Engineer: The target is bacterial 3-dehydroquinate dehydratase: MADIAVIHGPNLNMLGKREPEIYGAMEFDQLNEAIRRMGEQLGHNVQIFQSNHEGAIVDYIQGLSGKSNAIVINPGAFTHTSIAIRDALLAVGIPVIEVHMSNIHKREKFRTKSYICDIALGSIIGFGAQSYLLALAALSGVLGGQKQ

The starting antibody Fv, numbered sequentially along its heavy (HC) and light (LC) chains, is: VH: DVQLQESGPSLVKPSQTLSLTCSVTGDSITNDLWSWIRKFPGNRLEYMGYVLSDRFIVYNPSLKSRISITRDTSKNQYYLDLNSVTTEDTATYYCANNLFDYWGQGTLVTVSA VL: DIVLTQSPATLSVTPGNSVSLSCRASQSVVFLLHWYQQKSHESPRLLIKYAKESLSGIPSRFSGSGSGTDFTLSINSVETEDFGMYFCQQLLTLTPTFGGGTKLEIK

The two are predicted to dock like this:
Amino acid sequence: MADIAVIHGPNLNMLGKREPEIYGAMEFDQLNEAIRRMGEQLGHNVQIFQSNHEGAIVDYIQGLSGKSNAIVINPGAFTHTSIAIRDALLAVGIPVIEVHMSNIHKREKFRTKSYICDIALGSIIGFGAQSYLLALAALSGVLGGQKQ
Amino acid sequence: DVQLQESGPSLVKPSQTLSLTCSVTGDSITNDLWSWIRKFPGNRLEYMGYVLSDRFIVYNPSLKSRISITRDTSKNQYYLDLNSVTTEDTATYYCANNLFDYWGQGTLVTVSA
Amino acid sequence: DIVLTQSPATLSVTPGNSVSLSCRASQSVVFLLHWYQQKSHESPRLLIKYAKESLSGIPSRFSGSGSGTDFTLSINSVETEDFGMYFCQQLLTLTPTFGGGTKLEIK
């Protein structure tokens, strides 16, 4: 059993309310319910945090030290700009998987740079809600909680 | 656009290993999760397993003692090996990507003496 | 294991009429349910993803609804090309499972 923090960056709380052509019609609460259900199936304790504020995400990450065994993070737009989030992740030293629901490499050219990808264990990009679920499954293998 | 094509034998004898290849064009296999699915006579579909990376492969528990999924990134192919087959493994075998919006055409494999 | 029960097993319909196909899950799958069409000699075709999301290239007469354990695929004004098998699939578990299918046939 592992304690896993799932972090959603800016605007993820608006799922189901805008841009259905990019993110589909799924609502944020449905996404989080699916994440919790996958965590339960894997035998993990999942905490979920969302913020539009860079500093709040930094503070939350810092608070995970000694409490969480792994982080799944969708930094949203901060993927491409936030050295602060990158540095917070490095400081706590907790294993990290970066996720994105859309394929950021098929969007605007500025969305191909990630400040997280080189410090993460890996990235899962472009699988919608499944990006988060696959990340939780990957962590089971890494953390020794793997089933089969 | 992405295209998947299954290839391999159409007839395999009981107790042998069934080996199939999925050839992927239009994308690198390193950029997606790749699945094997089979359809039995009588229209039952079974998800067999998938590969995300060389170190992250998941198998259906009912098959885990007999199944192996591997990939070759230089050939842009991934593979299914199913050991110790019986007539109950007769099915049409499909490869597909993670979102299931790209499927191969399917290949019928008959297990018969 | 999450079992998906599709009903009816066979549905006979006159073209032009509307139909609904049912998929019921033994446990909640939240919204992680896909619908597929498969015609003879073809691969499955994804119709609806995540219970209700439309896909480019799929006729608008196909729609999905439901959440949790009860899901419906609706086909408004069935056309002759719609006859074939329809499957649901849940994606909440590590190895997704499929329903047994509904055969849509001409009445």
């Amino acid at each position: 059993m592992a304690d896993i923090a799932v972090i959603h960056g800016p605007n993820l709380n608006m799922l189901g309310k805008r841009e259905p052509e990019i993110y589909g019609a799924m609502e944020f609460d449905q996404l989080n319910e699916a994440i919790r259900r996958m965590g339960e199936q894997l035998g993990h304790n999942v905490q979920i945090f969302q913020s539009n504020h860079e500093g709040a995400i930094v503070d939350y990450i810092q608070g995970l030290s000694g409490k969480s065994n792994a982080i799944v993070i969708n930094p949203g737009a901060f993927t491409h700009t936030s050295i602060a989030i990158r540095d917070a992740l490095l400081a706590v030293g907790i294993p990290v998987i970066e996720v994105h629901m859309s394929n950021i490499h098929k969007r605007e050219k500025f969305r191909t740079k990630s400040y997280i990808c080189d410090i993460a264990l890996g990235s899962i990009i472009g699988f919608g809600a499944q990006s988060y679920l696959l990340a939780l499954a990957a962590l089971s293998g890494v953390l020794g909680g793997q089933k089969q | 656009d992405v295209q998947l094509q299954e290839s391999g034998p159409s007839l395999v004898k009981p107790s042998q290993t069934l080996s199939l290849t999925c050839s992927v064009t239009g994308d690198s296999i390193t950029n997606d999760l790749w699945s094997w699915i089979r359809k039995f006579p009588g229209n039952r579909l079974e998800y067999m397993g998938y590969v995300l990376s060389d170190r992250f492969i998941v198998y259906n528990p009912s098959l885990k003692s007999r199944i192996s999924i591997t990939r070759d990134t230089s050939k842009n192919q991934y593979y299914l090996d199913l050991n110790s087959v019986t007539t109950e493994d007769t099915a049409t075998y499909y490869c597909a990507n993670n979102l299931f919006d790209y499927w191969g055409q399917g290949t019928l494999v008959t297990v018969s003496a | 294991d999450i079992v998906l029960t599709q009903s009816p097993a066979t549905l006979s319909v006159t073209p032009g009429n509307s139909v609904s196909l049912s998929c019921r899950a033994s446990q909640s799958v939240v919204f992680l349910l896909h619908w597929y069409q498969q015609k003879s000699h073809e691969s499955p075709r994804l119709l609806i993803k995540y219970a209700k999301e439309s896909l480019s290239g799929i006729p608008s007469r196909f729609s999905g609804s439901g959440s949790g354990t009860d899901f419906t695929l609706s086909i408004n004004s069935v056309e002759t090309e719609d006859f074939g098998m329809y499957f649901c699939q849940q994606l909440l578990t590590l190895t997704p499972t499929f329903g047994g299918g509904t055969k849509l046939e001409i009445k």

Analyst: All structures and binding effects here come from prediction, not from laboratory measurement.

Engineer: Were the binder to carry D to N at HC position 32, how would it fare against the starting design?

Analyst: Likely better. This CDR-H1 aspartate rests against target F127, while asparagine only grazes it. The gain may come from removing a charge beside a hydrophobic ring. This mutant becomes the parent.

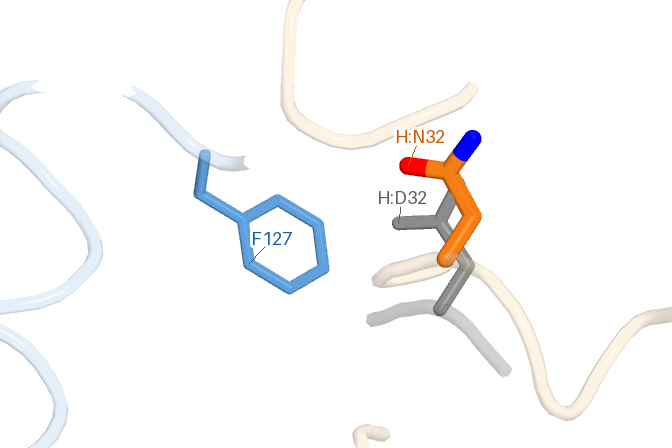
HC D to N at position 32 beside target F127, with the old side chain gray, the new one orange and the target blue. Dashes in these pictures mark polar contacts in a single prediction; the description keeps to bonds found in a majority of the models.

Engineer: Does a mutant with Y to K at HC position 50 and F to L at HC position 56 bind less well than the parent?

Analyst: Yes, far less well, by prediction. These CDR-H2 rings both contact target L134, and HC F56 also covers target A137 and A138. The mutant cannot be placed reliably, so its contacts are unknown. A charge and a smaller side chain plausibly suit this nonpolar patch poorly, though their effects can't be separated.

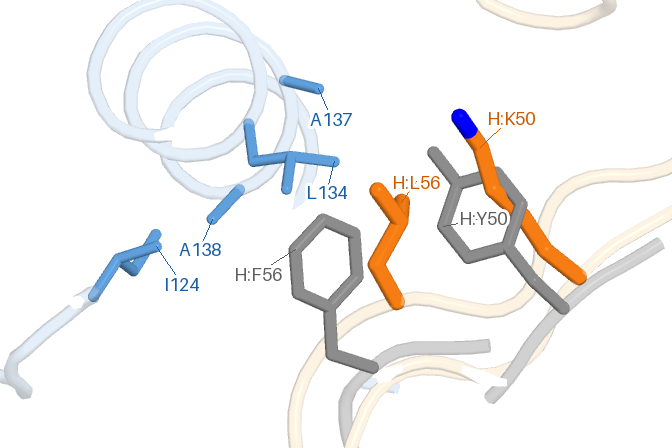
HC Y to K at position 50 and F to L at 56, with target I124, L134, A137 and A138.

Engineer: Do Y to Q at LC position 50 and L to T at LC position 92 enhance affinity?

Analyst: No, predicted affinity is diminished. In CDR-L2, tyrosine skims target F127, A129 and Q130, and glutamine skims M26 and A129. In CDR-L3, leucine's packing against target A34 and R37 gives way to a backbone hydrogen bond with Q41. The binder also shifts, so lost packing is only one possible cause.

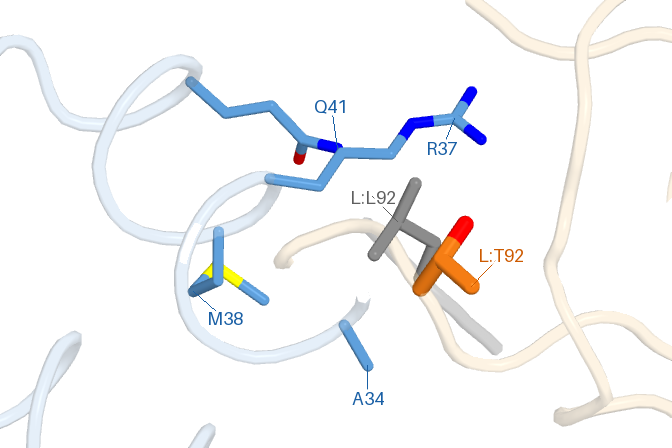
LC L to T at position 92, with target A34, R37, M38 and Q41.

Engineer: Is D to E at HC position 101, with L to F at LC position 92, bad news for binding?

Analyst: Yes, modelled binding suffers badly. HC D101, in CDR-H3, has no stable target contact, while LC L92 lies against target A34 and R37. No dependable pose emerges for the mutant. The ring may be too bulky for that helix, but the HC mutation could also matter.

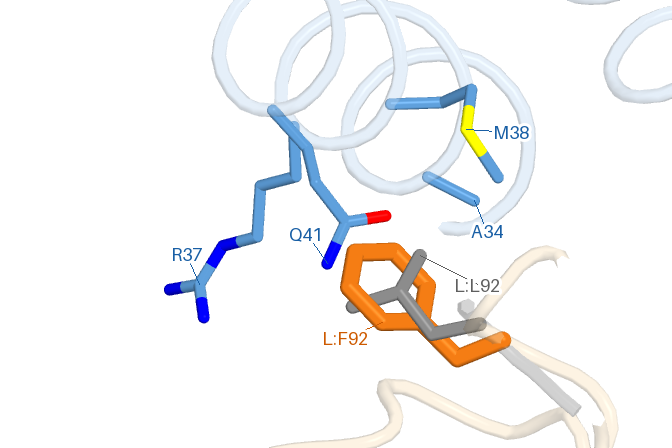
LC L to F at position 92, with target A34, R37, M38 and Q41.

Engineer: Does F to I at LC position 31 lose or gain affinity?

Analyst: It gains predicted affinity. The CDR-L1 phenylalanine contacts target M26, Q30, L31 and A129, and isoleucine keeps only M26 and Q30. A smaller hydrophobic side chain may settle more comfortably, though the contacts alone don't explain the gain. This is the new parent.

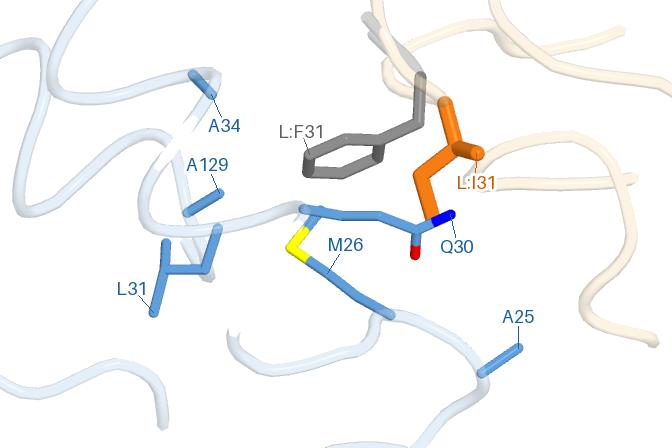
LC F to I at position 31, with target residues including M26, Q30, L31 and A129.

Engineer: What about Y to D at LC position 50 with E to D at LC position 53? Worth it?

Analyst: Probably, yes. A gain in binding is predicted. LC position 50 goes from packing against target M26 to brushing it. LC position 53, also in CDR-L2, stays against target G24 and adds a hydrogen bond to the A25 backbone, which the shorter side chain may meet more neatly. LC T93 also picks up target Q41. Neither mutation can be credited alone, and both carry forward.

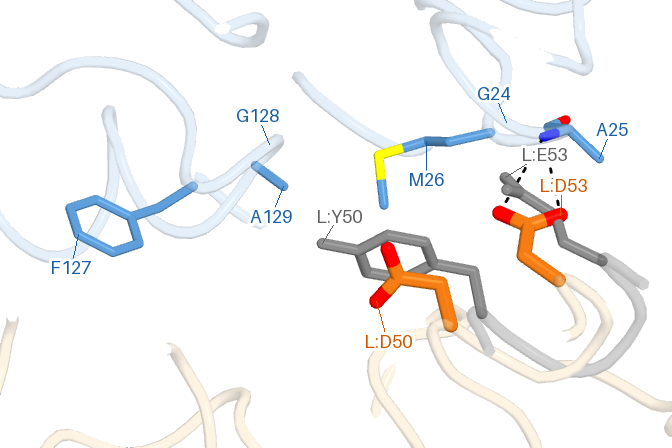
LC Y to D at position 50 and E to D at 53, with target residues including G24, A25 and M26.

Engineer: How would the binder fare with I to Y at HC position 57 and D to G at LC position 50?

Analyst: Likely far worse than the parent. The CDR-H2 isoleucine has no steady partner, and tyrosine only just reaches target K147. Glycine gives up aspartate's light touch on target M26, and HC F56 loses target L134. Glycine might loosen CDR-L2, but either mutation could be responsible.

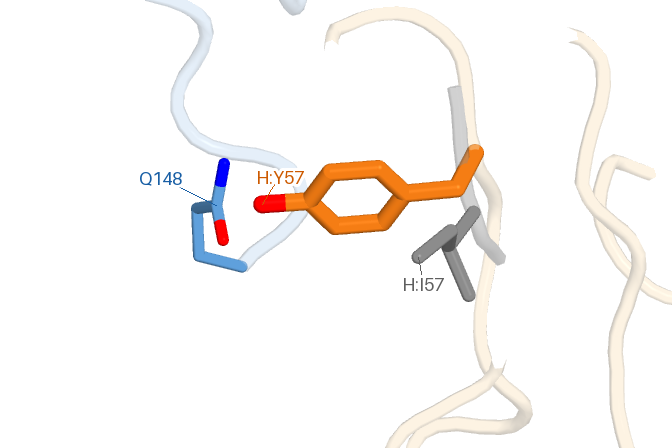
HC I to Y at position 57, with target Q148.

Engineer: Does the mutant with L to F at LC position 94 bind less well?

Analyst: Yes, less well in the prediction. This CDR-L3 position keeps its backbone hydrogen bond to target Q41 and its contact with A137, and adds L42. However, HC F56 comes away from target L134 and A137, which suggests the larger ring disturbs neighbouring packing.

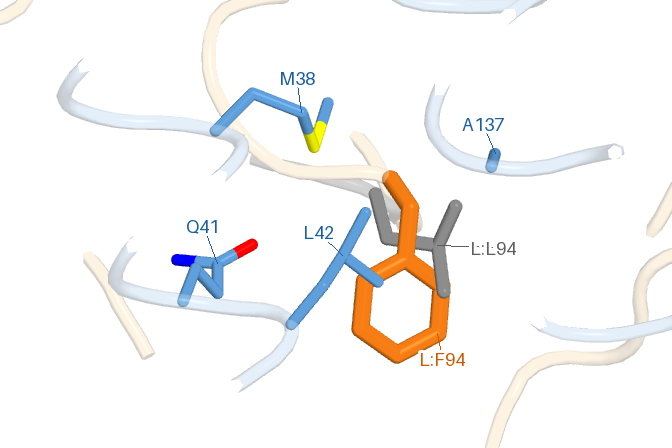
LC L to F at position 94, with target M38, Q41, L42 and A137.

Engineer: Does D to L at HC position 54 enhance affinity?

Analyst: No, computed affinity is comparable. Neither residue at this CDR-H2 position holds onto the target. HC N32 gains target F127 and HC L52 gains target L134, while HC F56 loses L134, changes that may cancel out. The parent stays.

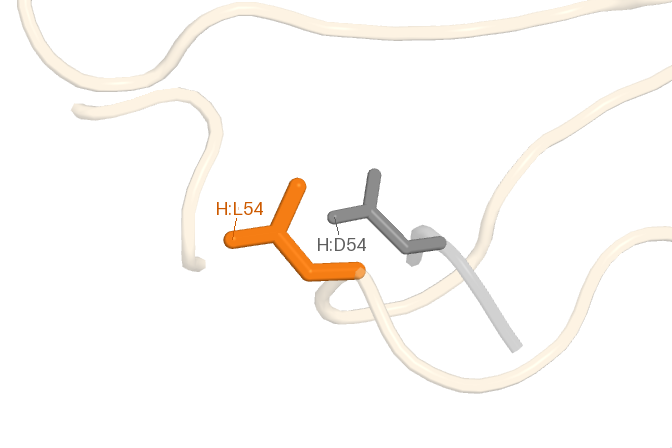
HC D to L at position 54, with no target residue near enough to show.

Engineer: Is Y to F at HC position 59, with Q to K at LC position 27, bad news?

Analyst: No, the prediction is neutral. HC position 59, in CDR-H2, makes no lasting contact with or without its hydroxyl. LC position 27, in CDR-L1, only grazes target R37 either way, perhaps too lightly for the like charges to matter. Neither mutation is kept.

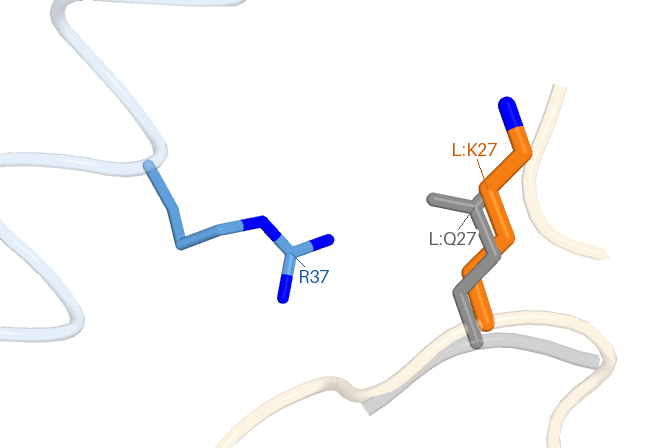
LC Q to K at position 27, with target R37.

Engineer: With W to Q at HC position 34 and V to N at HC position 58, is affinity lost or gained?

Analyst: A gain is predicted. These positions, in CDR-H1 and CDR-H2, have no stable target contact before or after. HC F56 even loses target L134 and A137, and HC L99 loses target F127. The contacts don't explain this result, and any effect on loop shape is a guess. Both mutations join the parent.

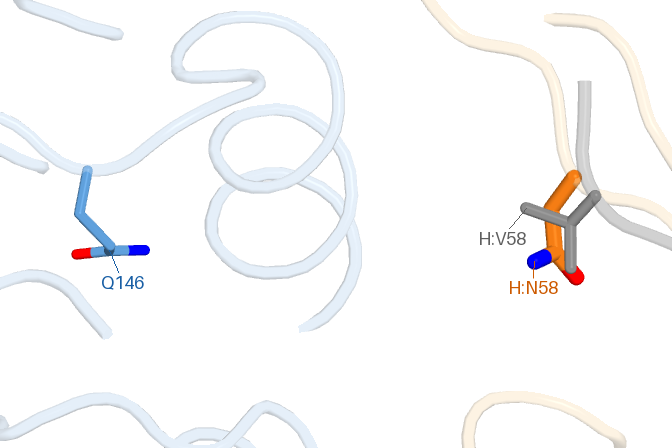
HC V to N at position 58, with target Q146.

Engineer: Is L to T at HC position 33, with L to D at LC position 94, worth it?

Analyst: Probably not; binding is predicted to fall sharply. The CDR-H1 leucine sits on target F127 and L134, whereas threonine hardly reaches F127. At LC position 94, aspartate keeps target M38 but loses L42, A137 and Q41, hydrogen bond included. HC F56 trades target I124 for V142, and HC L99 gains target L134. Both mutations put polar groups against largely hydrophobic surface, a likely cause of the drop.

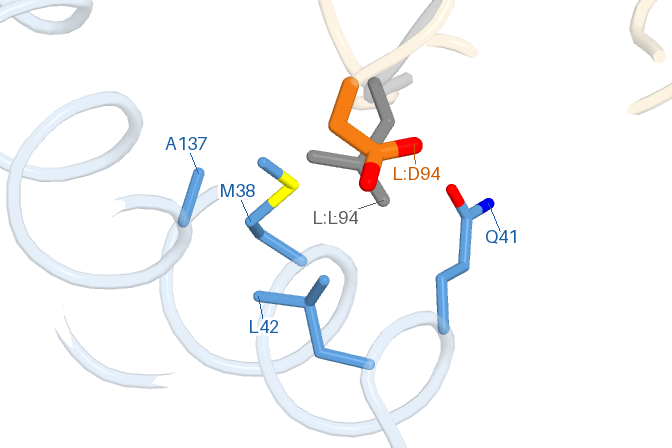
LC L to D at position 94, with target M38, Q41, L42 and A137.

Engineer: Were the binder to carry Q to A at LC position 27, how would it fare?

Analyst: Likely on par with the parent, which stays. Glutamine's faint contact with target R37 disappears. As with lysine, this edge position seems to contribute little.

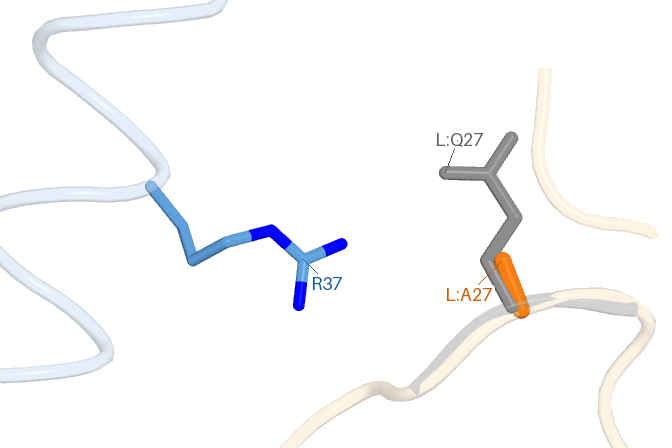
LC Q to A at position 27, with target R37.

Engineer: Does D to V at LC position 50 weaken binding?

Analyst: Yes, weaker binding is expected. Aspartate brushes target M26, and valine makes no steady contact. So small a contact hardly explains the loss, and aspartate's charge or its influence on the loop may matter more.

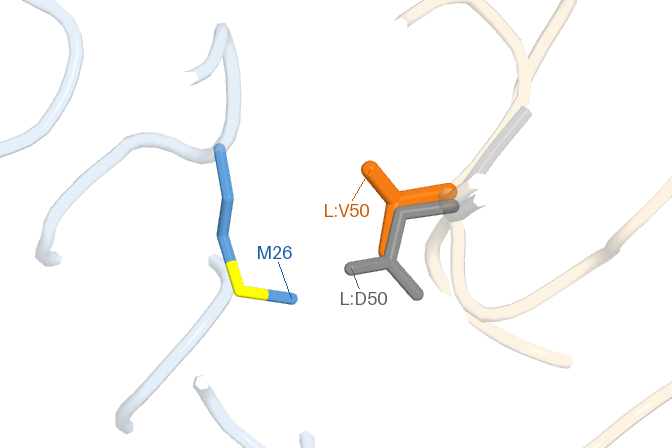
LC D to V at position 50, with target M26.

Engineer: Do F to L at HC position 56 and L to S at LC position 32 enhance affinity?

Analyst: No, predicted affinity is greatly diminished. HC position 56 keeps target A138 but loses I124. The CDR-L1 serine swaps packing on target M26 for a hydrogen bond to Q130. LC V30 loses target Q30, and LC L94 loses its hydrogen bond to target Q41. New packing by HC L99 on target F127 and L134, and by LC D50 on target M26, apparently can't make up for shrinking both hydrophobic side chains.

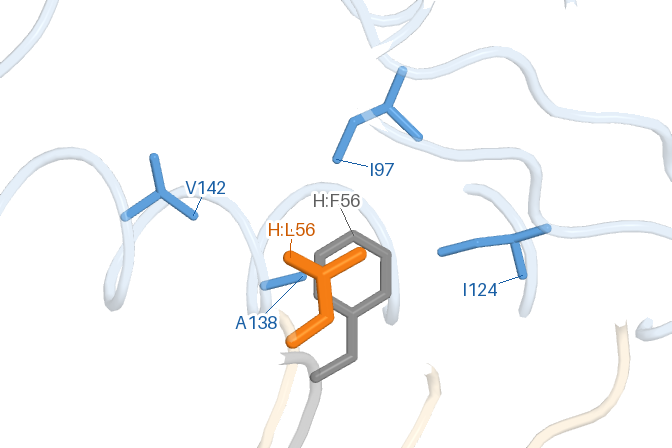
HC F to L at position 56, with target I97, I124, A138 and V142.

Engineer: Which design comes out best overall?

Analyst: The one carrying HC N32, Q34 and N58 with LC I31, D50 and D53. It has a confidently modelled interface and is predicted to bind far better than the start: VH: DVQLQESGPSLVKPSQTLSLTCSVTGDSITNNLQSWIRKFPGNRLEYMGYVLSDRFINYNPSLKSRISITRDTSKNQYYLDLNSVTTEDTATYYCANNLFDYWGQGTLVTVSA VL: DIVLTQSPATLSVTPGNSVSLSCRASQSVVILLHWYQQKSHESPRLLIKDAKDSLSGIPSRFSGSGSGTDFTLSINSVETEDFGMYFCQQLLTLTPTFGGGTKLEIK

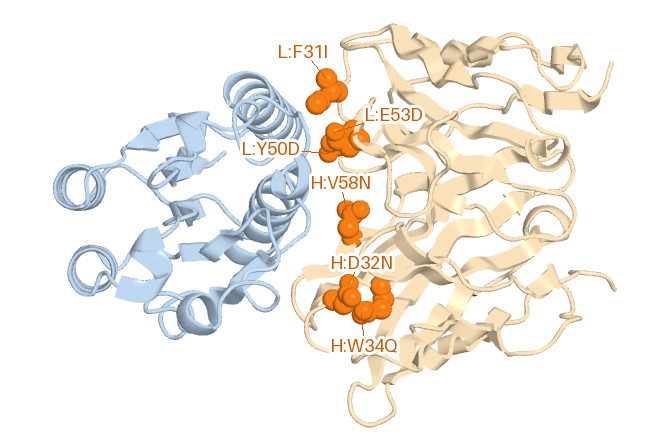
The final complex, with the target pale blue, the binder pale orange and side chains that differ from the start as orange spheres.

Engineer: What does this target want from a binder?

Analyst: The predictions favor a hydrophobic core. HC L33, Y50, L52 and F56 cover target I124, F127, L134 and A138. LC L92 and L94 lie along the target helix from A34 to L42, and LC I31 and L32 meet target M26. Hydrogen bonds from the backbones of LC S28, L91 and L94 reach target R37, Q130 and Q41, respectively.

They also favor neutral asparagine at HC position 32 and the aspartate pair at LC positions 50 and 53, beside the target loop from G24 to M26. HC Q34 and N58 help as a pair for unclear reasons, while HC positions 54 and 59 and LC position 27 tolerate the changes tried.

They argue against phenylalanine at LC positions 31 and 94, and possibly 92, where aliphatic side chains fare better, and against valine at LC position 50. They also disfavor making the core smaller or more polar, although that evidence comes from paired mutations.